# Shaping an antibody Fv against a Rhizobium monooxygenase

The target, an antibiotic biosynthesis monooxygenase from Rhizobium: MHLIQLFIPAAPQATIDIGDIIATIQREMTERHGGVTAYLNSPAKGLWSNDEGTEEDTVIVIEVMVGSLDRAWWRQYRRELERLLGQDELLVRALPVETL

The starting antibody Fv: VH: QVQLVQSGAEVKKPGASVKVSCKASGYTLTSPAAHWVRQAPGQGLEWMGTIWLVVGITNYAQKFQGRVSMTRDTSTSTVYMELSSLRYEDTAVYYCARGPEIDDDDDDDYSGDYLEYWGQGTLVTVSS VL: QSVLTQPASVSGSPGQSITISCTGTSSYNIENNYISWYQQHPGKAPKLMIYEDSKRASGVSSRFSGSKSGNTASLTISGLQAEDEADYYCFSILTVTNLVFGGGTKLTVL

Predicted starting complex, target first:
């Protein structure tokens, strides 16, 4: 099994409503995989360093448990989200996990 | 070879709805979005909206907000456009269009900012 | 009316070169957005001719070329032929919610 993590900026540069994107992801992942967890009311903060120092972003984390990892499908999912959110690079991770 | 085949012509009365289908075949790679474009008689091309096929998100031109709905069925490689509350000025040819095939390789993905594949068009006539 | 401005019509004689312009506005500037060009014969679906400002689509004659300078894109057809008589549209994706065709240009071959 794998845990998929989507790191979505709370204030993207795109003109689309972020709330509509999140709701669609939740609905589609619930139908496709039987469930999704989103951290909407306690968003994670992203910190990174660059030549100007440390930058801080608020991110929404969506987690999905999948029985099998379709890498091609998730790569395409990431690409579509990048276009929709106006992001150069969207972080999507897959972690092997066991359920107890 | 990629082909987009649309449903047949329709005649509707004002106030009715129409649903046009567009079935894709011949893709060996994926394409990220499907677009709907219409053309009234003697007029130019008008973008109506986009459906993103994997995430399932829709973006509609403001002119059509509240009257248009775009859906997809990934199992049949088919996209749909439904236009409600039809008016005489909605008489047009409705096209589906899709961008280029996208390589699975993460390197050098191009924008796909163009409409490489077009359906044959579906004439929708709104008359009493 | 489109925010991408094209001339309503252009004409030329067989063998000549013609250019069709496509100009954005200050609010809808195309300098940093890709332009594509479509040919449409009567009763037919549009056909992609040029993409990413200057690249020819597969099977398109080298008589067709595209360019862009600042806020103006251009489609040039050299060695004009009767079958080039059609409508021509420029297109740009300005944002994911703002996809725009130019108003179209009717090319007449005299």
């Amino acid at each position: 099994m794998h845990l998929i993590q989507l790191f979505i900026p709370a204030a993207p540069q795109a003109t689309i409503d972020i709330g509509d994107i999140i709701a669609t992801i939740q609905r589609e992942m619930t139908e496709r995989h039987g469930g999704v967890t989103a951290y909407l009311n306690s968003p994670a903060k992203g910190l990174w360093s660059n030549d100007e120092g440390t930058e801080e972003d608020t991110v929404i984390v969506i987690e999905v448990m999948v029985g099998s990892l379709d890498r091609a499908w998730w790569r395409q999912y990431r690409r579509e989200l990048e276009r929709l959110l106006g992001q150069d690079e969207l972080l999507v991770r897959a972690l092997p996990v066991e359920t107890l | 070879q990629v082909q987009l085949v649309q449903s047949g012509a329709e005649v509707k009365k004002p106030g009715a709805s129409v649903k046009v289908s567009c079935k894709a075949s011949g893709y060996t790679l994926t394409s990220p979005a499907a677009h709907w474009v219409r053309q009234a008689p003697g007029q130019g091309l008008e973008w109506m909206g986009t459906i993103w096929l994997v995430v399932g998100i829709t973006n509609y031109a403001q002119k059509f907000q509240g009257r248009v709905s775009m859906t997809r069925d990934t199992s049949t490689s088919t996209v749909y456009m439904e236009l409600s509350s039809l008016r005489y000025e909605d008489t047009a040819v409705y096209y589906c269009a899709r961008g280029p095939e996208i390589d699975d390789d993460d390197d050098d993905d191009y924008s796909g900012d163009y409409l490489e594949y077009w359906g044959q068009g579906t004439l929708v006539t709104v008359s009493s | 009316q489109s925010v991408l401005t094209q001339p309503a019509s252009v004409s030329g004689s067989p063998g000549q070169s013609i250019t069709i312009s496509c100009t954005g506005t200050s609010s809808y500037n195309i300098e940093n957005n890709y332009i594509s060009w479509y040919q449409q014969h009567p009763g037919k679906a549009p056909k992609l001719m040029i993409y990413e400002d200057s690249k020819r689509a597969s099977g398109v004659s080298s008589r067709f070329s595209g360019s862009k300078s600042g806020n103006t894109a251009s489609l040039t057809i050299s060695g004009l032929q009767a079958e080039d008589e059609a409508d021509y549209y420029c297109f740009s994706i300005l944002t994911v919610t703002n996809l725009v065709f130019g108003g179209g240009t009717k090319l007449t071959v005299l």

The site is largely helical, with nonpolar I21, L81 and L84 and aromatic W73 and Y77 among charged E28, R79, E80 and R83. The starting antibody lays CDR-H2 across this surface, while its aspartate-rich CDR-H3 reaches the arginines and CDR-L3 meets T15 in a loop.

Antibody residues carry H: for the heavy chain or L: for the light, numbered sequentially along each; target residues have no prefix. Every structure and outcome here is computed, and no binding is measured. Each step modifies the incumbent, the best design so far.

## Step 1

Problem: H:D103 grazes R79, and H:D109 has no lasting target contact. What follows from D to V at position H:103 with D to L at position H:109?

Solution: The variant scores far below the incumbent, has no reliable pose and is dropped. Losing negative charge near an arginine-rich surface, or reshaping the loop, may be responsible; the sparse contacts cannot say.

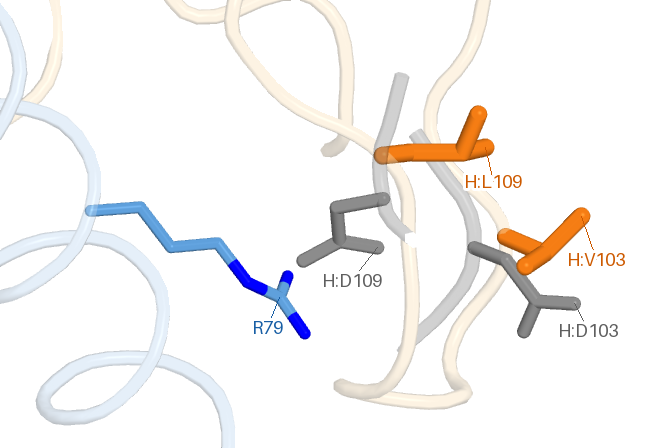
D to V at H:103 and D to L at H:109 are overlaid on the earlier pose near R79, with old side chains gray, new ones orange and target residues blue. Dashes in these pictures mark polar contacts in a single prediction; the description keeps to bonds found in a majority of the models.

## Step 2

Problem: In CDR-H1, H:S31 brushes Q76 and H:P32 rests on E80. How do S to L at position H:31 and P to L at position H:32 fare?

Solution: Predicted affinity is about unchanged, so the incumbent stays. H:L31 makes a backbone hydrogen bond to Q76, and H:L32 lies against Q76, R79 and E80. Extra contact need not bring a gain.

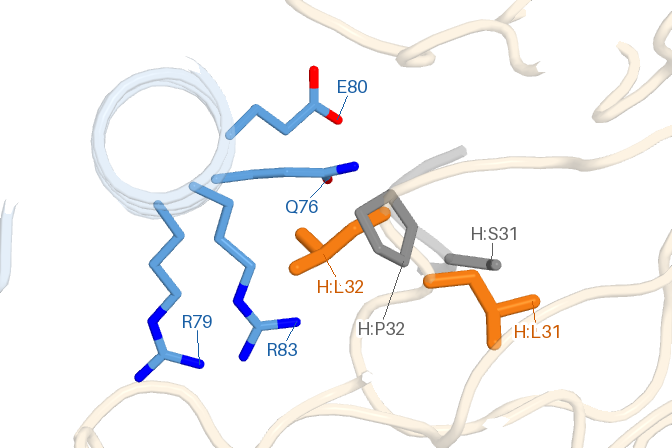
S to L at H:31 and P to L at H:32 appear with Q76, R79, E80 and R83.

## Step 3

Problem: H:I57 in CDR-H2 sits against I21, T24 and L84, while H:D106 in CDR-H3 skims R75. What do I to R at position H:57 and D to N at position H:106 do?

Solution: They are predicted to diminish binding sharply and are discarded. No dependable pose emerges. A charge on that mostly nonpolar patch is a plausible cause, though the swaps are not separated.

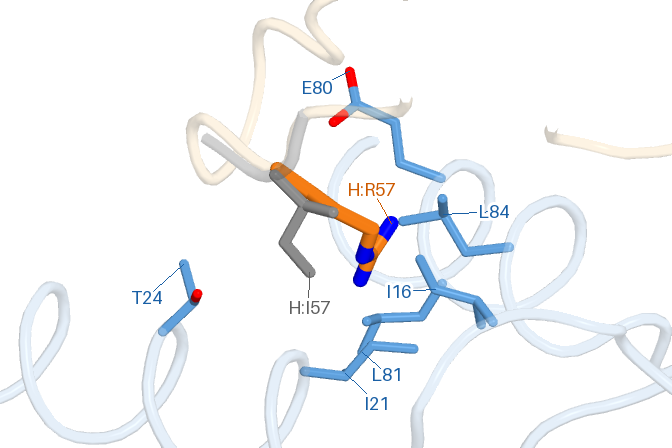
I to R at H:57 is overlaid on the earlier pose beside I21, T24 and L84.

## Step 4

Problem: H:V55 in CDR-H2 touches Y77, E80 and L81, with a backbone hydrogen bond to E80. What comes of V to W at position H:55?

Solution: Predicted affinity is far lower, and valine stays. The antibody cannot be placed with confidence, probably because tryptophan is too bulky for the space against the helix.

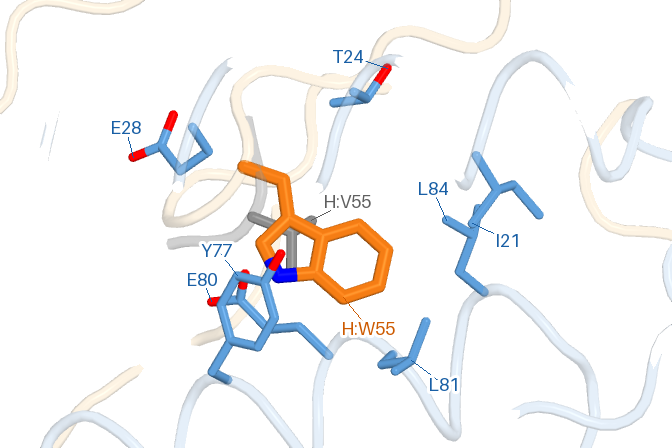
V to W at H:55 is shown among residues including Y77, E80, L81 and L84.

## Step 5

Problem: H:I57 covers I21, T24 and L84. How does the complex respond to I to V at position H:57?

Solution: The swap is predicted to stabilize the complex and joins the incumbent. Valine touches the same residues, so the contacts do not explain the gain; a smaller branched side chain may fit with less strain.

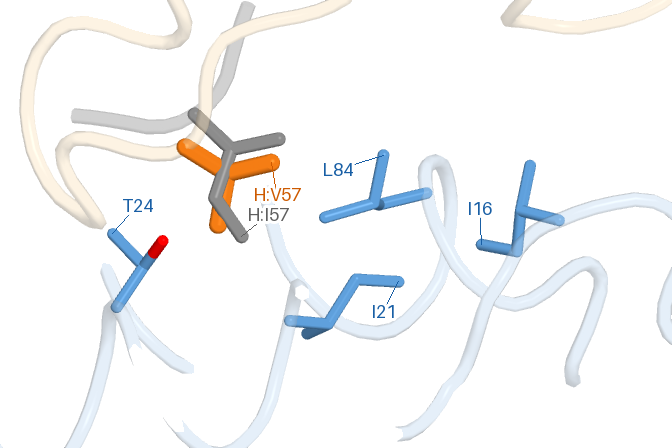
I to V at H:57 appears with I16, I21, T24 and L84.

## Step 6

Problem: H:D107 in CDR-H3 only brushes R79. Does D to V at position H:107 matter?

Solution: The variant scores about level with the incumbent and is not kept. Valine also just grazes R79, suggesting that this charge is dispensable. Elsewhere, H:D104 gains a backbone hydrogen bond to R79, while H:R72 approaches the like-charged R32.

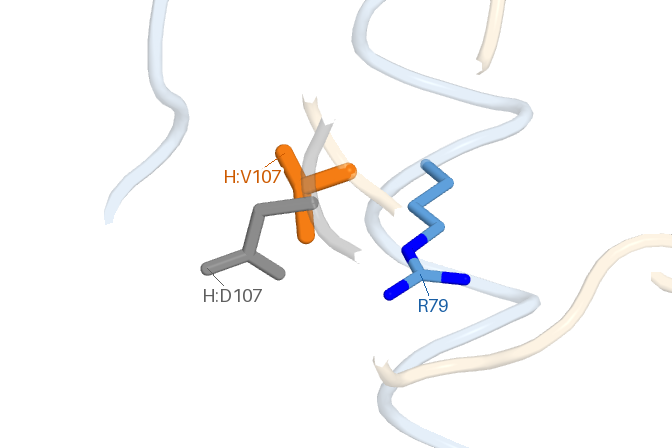
D to V at H:107 is drawn beside R79.

## Step 7

Problem: In the incumbent, L:T97 of CDR-L3 lightly touches T15 and I16. What does T to I at position L:97 bring?

Solution: It is inferior by the score, so threonine remains. Isoleucine does settle against T15, but it lacks the hydroxyl that may suit this partly polar spot.

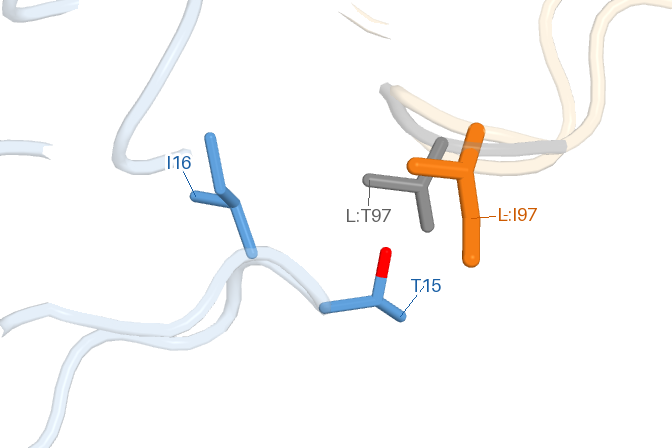
T to I at L:97 is shown with T15 and I16.

## Step 8

Problem: H:L53 in CDR-H2 has marginal contact with E80, as H:D104 in CDR-H3 does with R75. What happens with L to R at position H:53 and D to G at position H:104?

Solution: The pair is predicted to destabilize the complex greatly and is dropped. With no trustworthy pose, the cause is uncertain: arginine may disturb CDR-H2, or glycine may loosen CDR-H3 while removing a charge near R75.

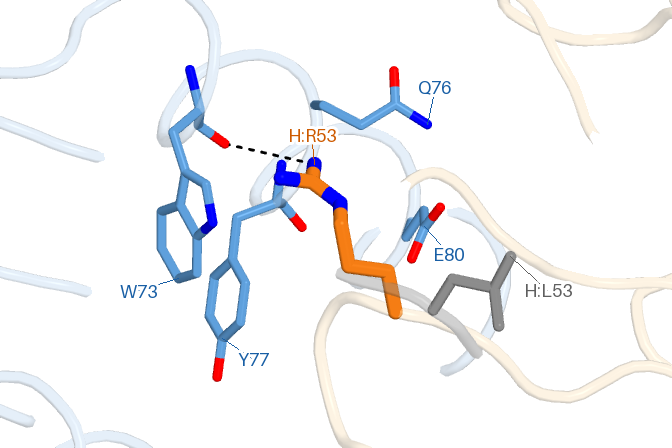
L to R at H:53 appears with W73, Q76, Y77 and E80.

## Step 9

Problem: H:V54 in CDR-H2 nestles against W73, Q76, Y77 and E80, with a backbone hydrogen bond to E80. Where does V to L at position H:54 lead?

Solution: Predicted affinity is higher, making this the incumbent. Leucine keeps those contacts, and H:L53 gains a backbone hydrogen bond to E80. The longer side chain probably fills the space by the aromatic rings more fully.

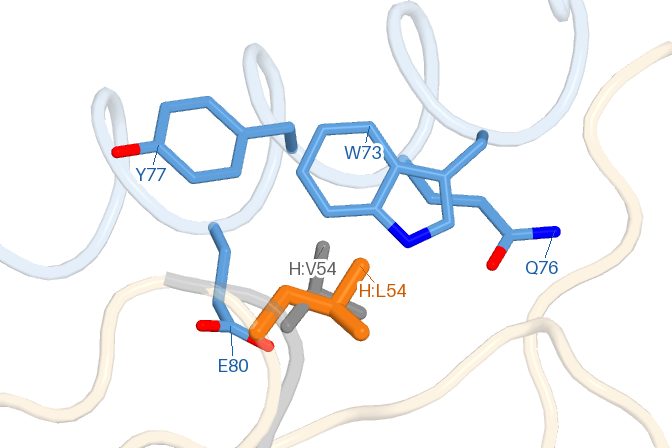
V to L at H:54 is drawn against W73, Q76, Y77 and E80.

## Step 10

Problem: H:I102 in CDR-H3 leans on R83. What is the effect of I to F at position H:102?

Solution: The designs are roughly tied by the score, and isoleucine stays. Phenylalanine lies against Q76 and R79 instead, while L:V96 meets L84, apparently an even trade.

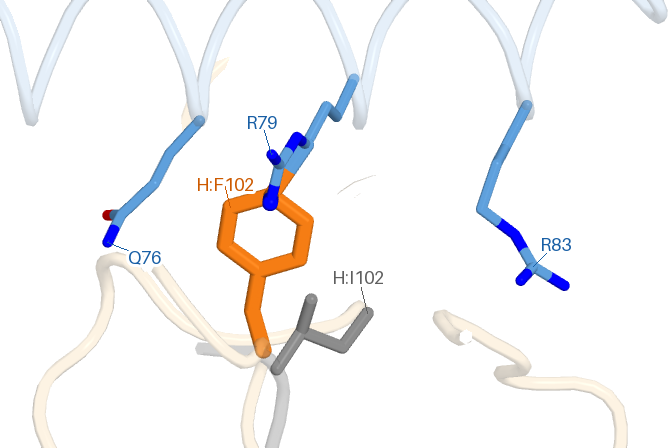
I to F at H:102 is shown with Q76, R79 and R83.

## Step 11

Problem: H:L53 and H:V55 both make backbone hydrogen bonds to E80, and H:V55 presses on Y77, E80 and L81. How do L to K at position H:53 and V to N at position H:55 fare?

Solution: The variant scores far below the incumbent and is discarded, with no convincing pose. Polar side chains may spoil the loop's nonpolar packing, although neither swap can be blamed alone.

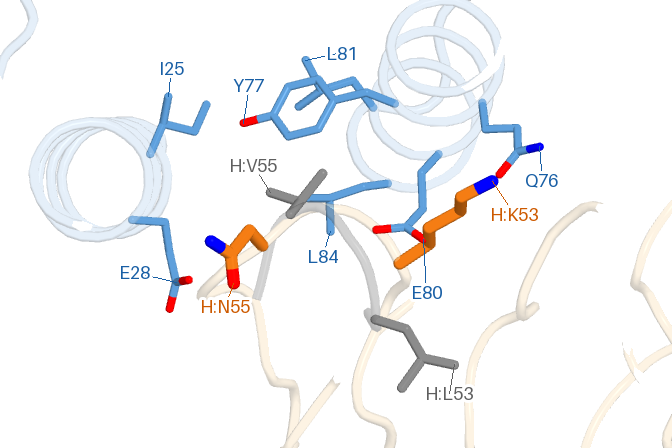
L to K at H:53 and V to N at H:55 are overlaid on the earlier pose near Y77, E80, L81 and L84.

## Step 12

Problem: H:L53 and H:L54 make backbone hydrogen bonds to E80, and H:L54 contacts W73, Q76, Y77 and E80. What follows from L to M at position H:53 with L to F at position H:54?

Solution: Together they are predicted to boost binding, and both enter the incumbent. The old contacts persist, while H:V55 reaches L84, L:T95 rests on T15, and L:T97 hydrogen-bonds to T15. Phenylalanine plausibly suits its aromatic neighbours, but methionine may contribute too.

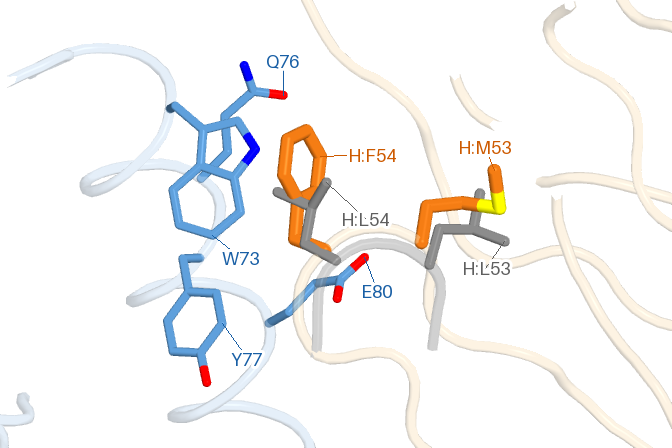
L to M at H:53 and L to F at H:54 appear with W73, Q76, Y77 and E80.

## Step 13

Problem: H:F54 lies against W73, Q76, Y77 and E80. What does F to D at position H:54 do?

Solution: Predicted affinity is far lower, so phenylalanine stays. No reliable pose is found. Aspartate likely forfeits the nonpolar packing and is repelled by E80.

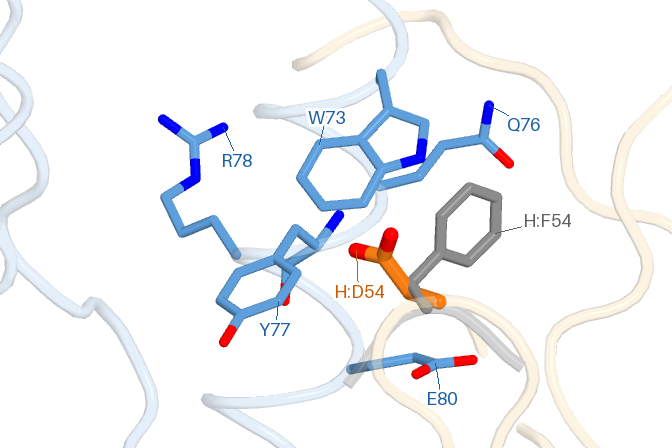
F to D at H:54 is overlaid on the earlier pose near W73, Q76, Y77 and E80.

## Step 14

Problem: H:F54 occupies that same patch, while H:D104 now rests on R75 and makes a backbone hydrogen bond to R79. What about F to L at position H:54 with D to E at position H:104?

Solution: The variant is inferior by the score and is set aside. Leucine retains phenylalanine's partners, but glutamate merely grazes R75 and R79, and T15 loses its packing with L:T95 and its hydrogen bond with L:T97. Either swap could be responsible.

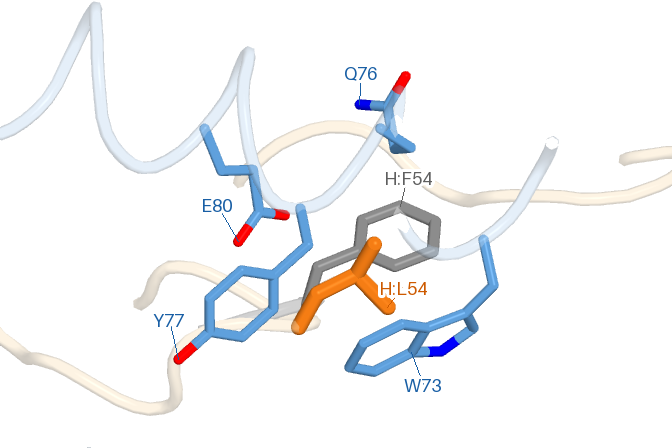
F to L at H:54 is shown with W73, Q76, Y77 and E80.

## Step 15

Problem: In this incumbent, H:I102 just skims R79. How does I to F at position H:102 fare in these surroundings?

Solution: Predicted affinity again holds about steady, and the swap is not kept. The ring sits more fully against R79, evidently to little advantage.

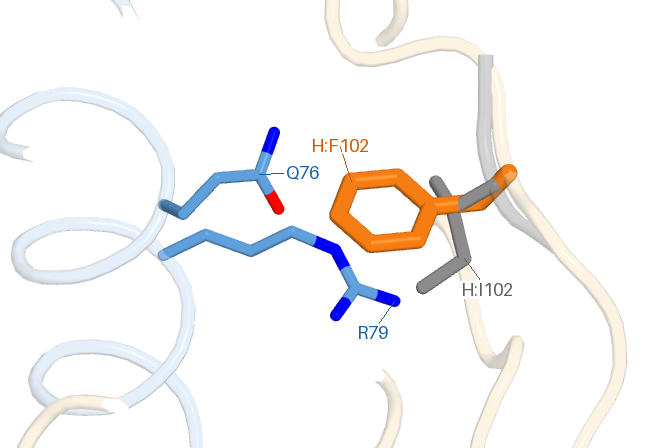
I to F at H:102 is drawn with Q76 and R79.

## The final design and what the target asks for

The best design is the incumbent from step 12: VH: QVQLVQSGAEVKKPGASVKVSCKASGYTLTSPAAHWVRQAPGQGLEWMGTIWMFVGVTNYAQKFQGRVSMTRDTSTSTVYMELSSLRYEDTAVYYCARGPEIDDDDDDDYSGDYLEYWGQGTLVTVSS VL: QSVLTQPASVSGSPGQSITISCTGTSSYNIENNYISWYQQHPGKAPKLMIYEDSKRASGVSSRFSGSKSGNTASLTISGLQAEDEADYYCFSILTVTNLVFGGGTKLTVL

It scores far above the start and has a confidently predicted interface. Its changes all lie in CDR-H2: L to M at position H:53, V to F at position H:54 and I to V at position H:57.

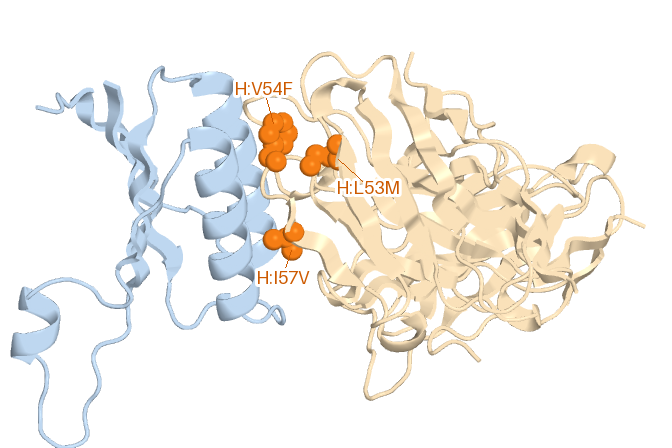
The final complex shows the target in pale blue and the antibody in pale orange, with side chains that differ from the start as orange spheres.

The predictions favor a nonpolar CDR-H2 sized to the helical surface. Against W73 and Y77, H:54 suits something larger than valine: leucine, or phenylalanine paired with methionine at H:53. Compact valines suit H:55, by Y77 and L81, and H:57, by I21 and T24. H:W52, never varied, covers E80, R83 and L84, while backbone hydrogen bonds tie H:53 through H:55 to E80.

Around this core, the favored design stays polar. Framework H:R72 forms a salt bridge with E28, as H:D113 does with R83, though neither is tested. H:D104 meets R75 and R79, and threonine is preferred to isoleucine at L:97, beside T15.

Larger nonpolar residues at H:31 and H:32, or at H:102, offer no clear predicted gain. The predictions argue against tryptophan at H:55 and aspartate at H:54. From paired swaps only, they also caution against positive charge at H:53 or H:57, asparagine at H:55, replacing H:D104, and making H:103 and H:109 nonpolar together.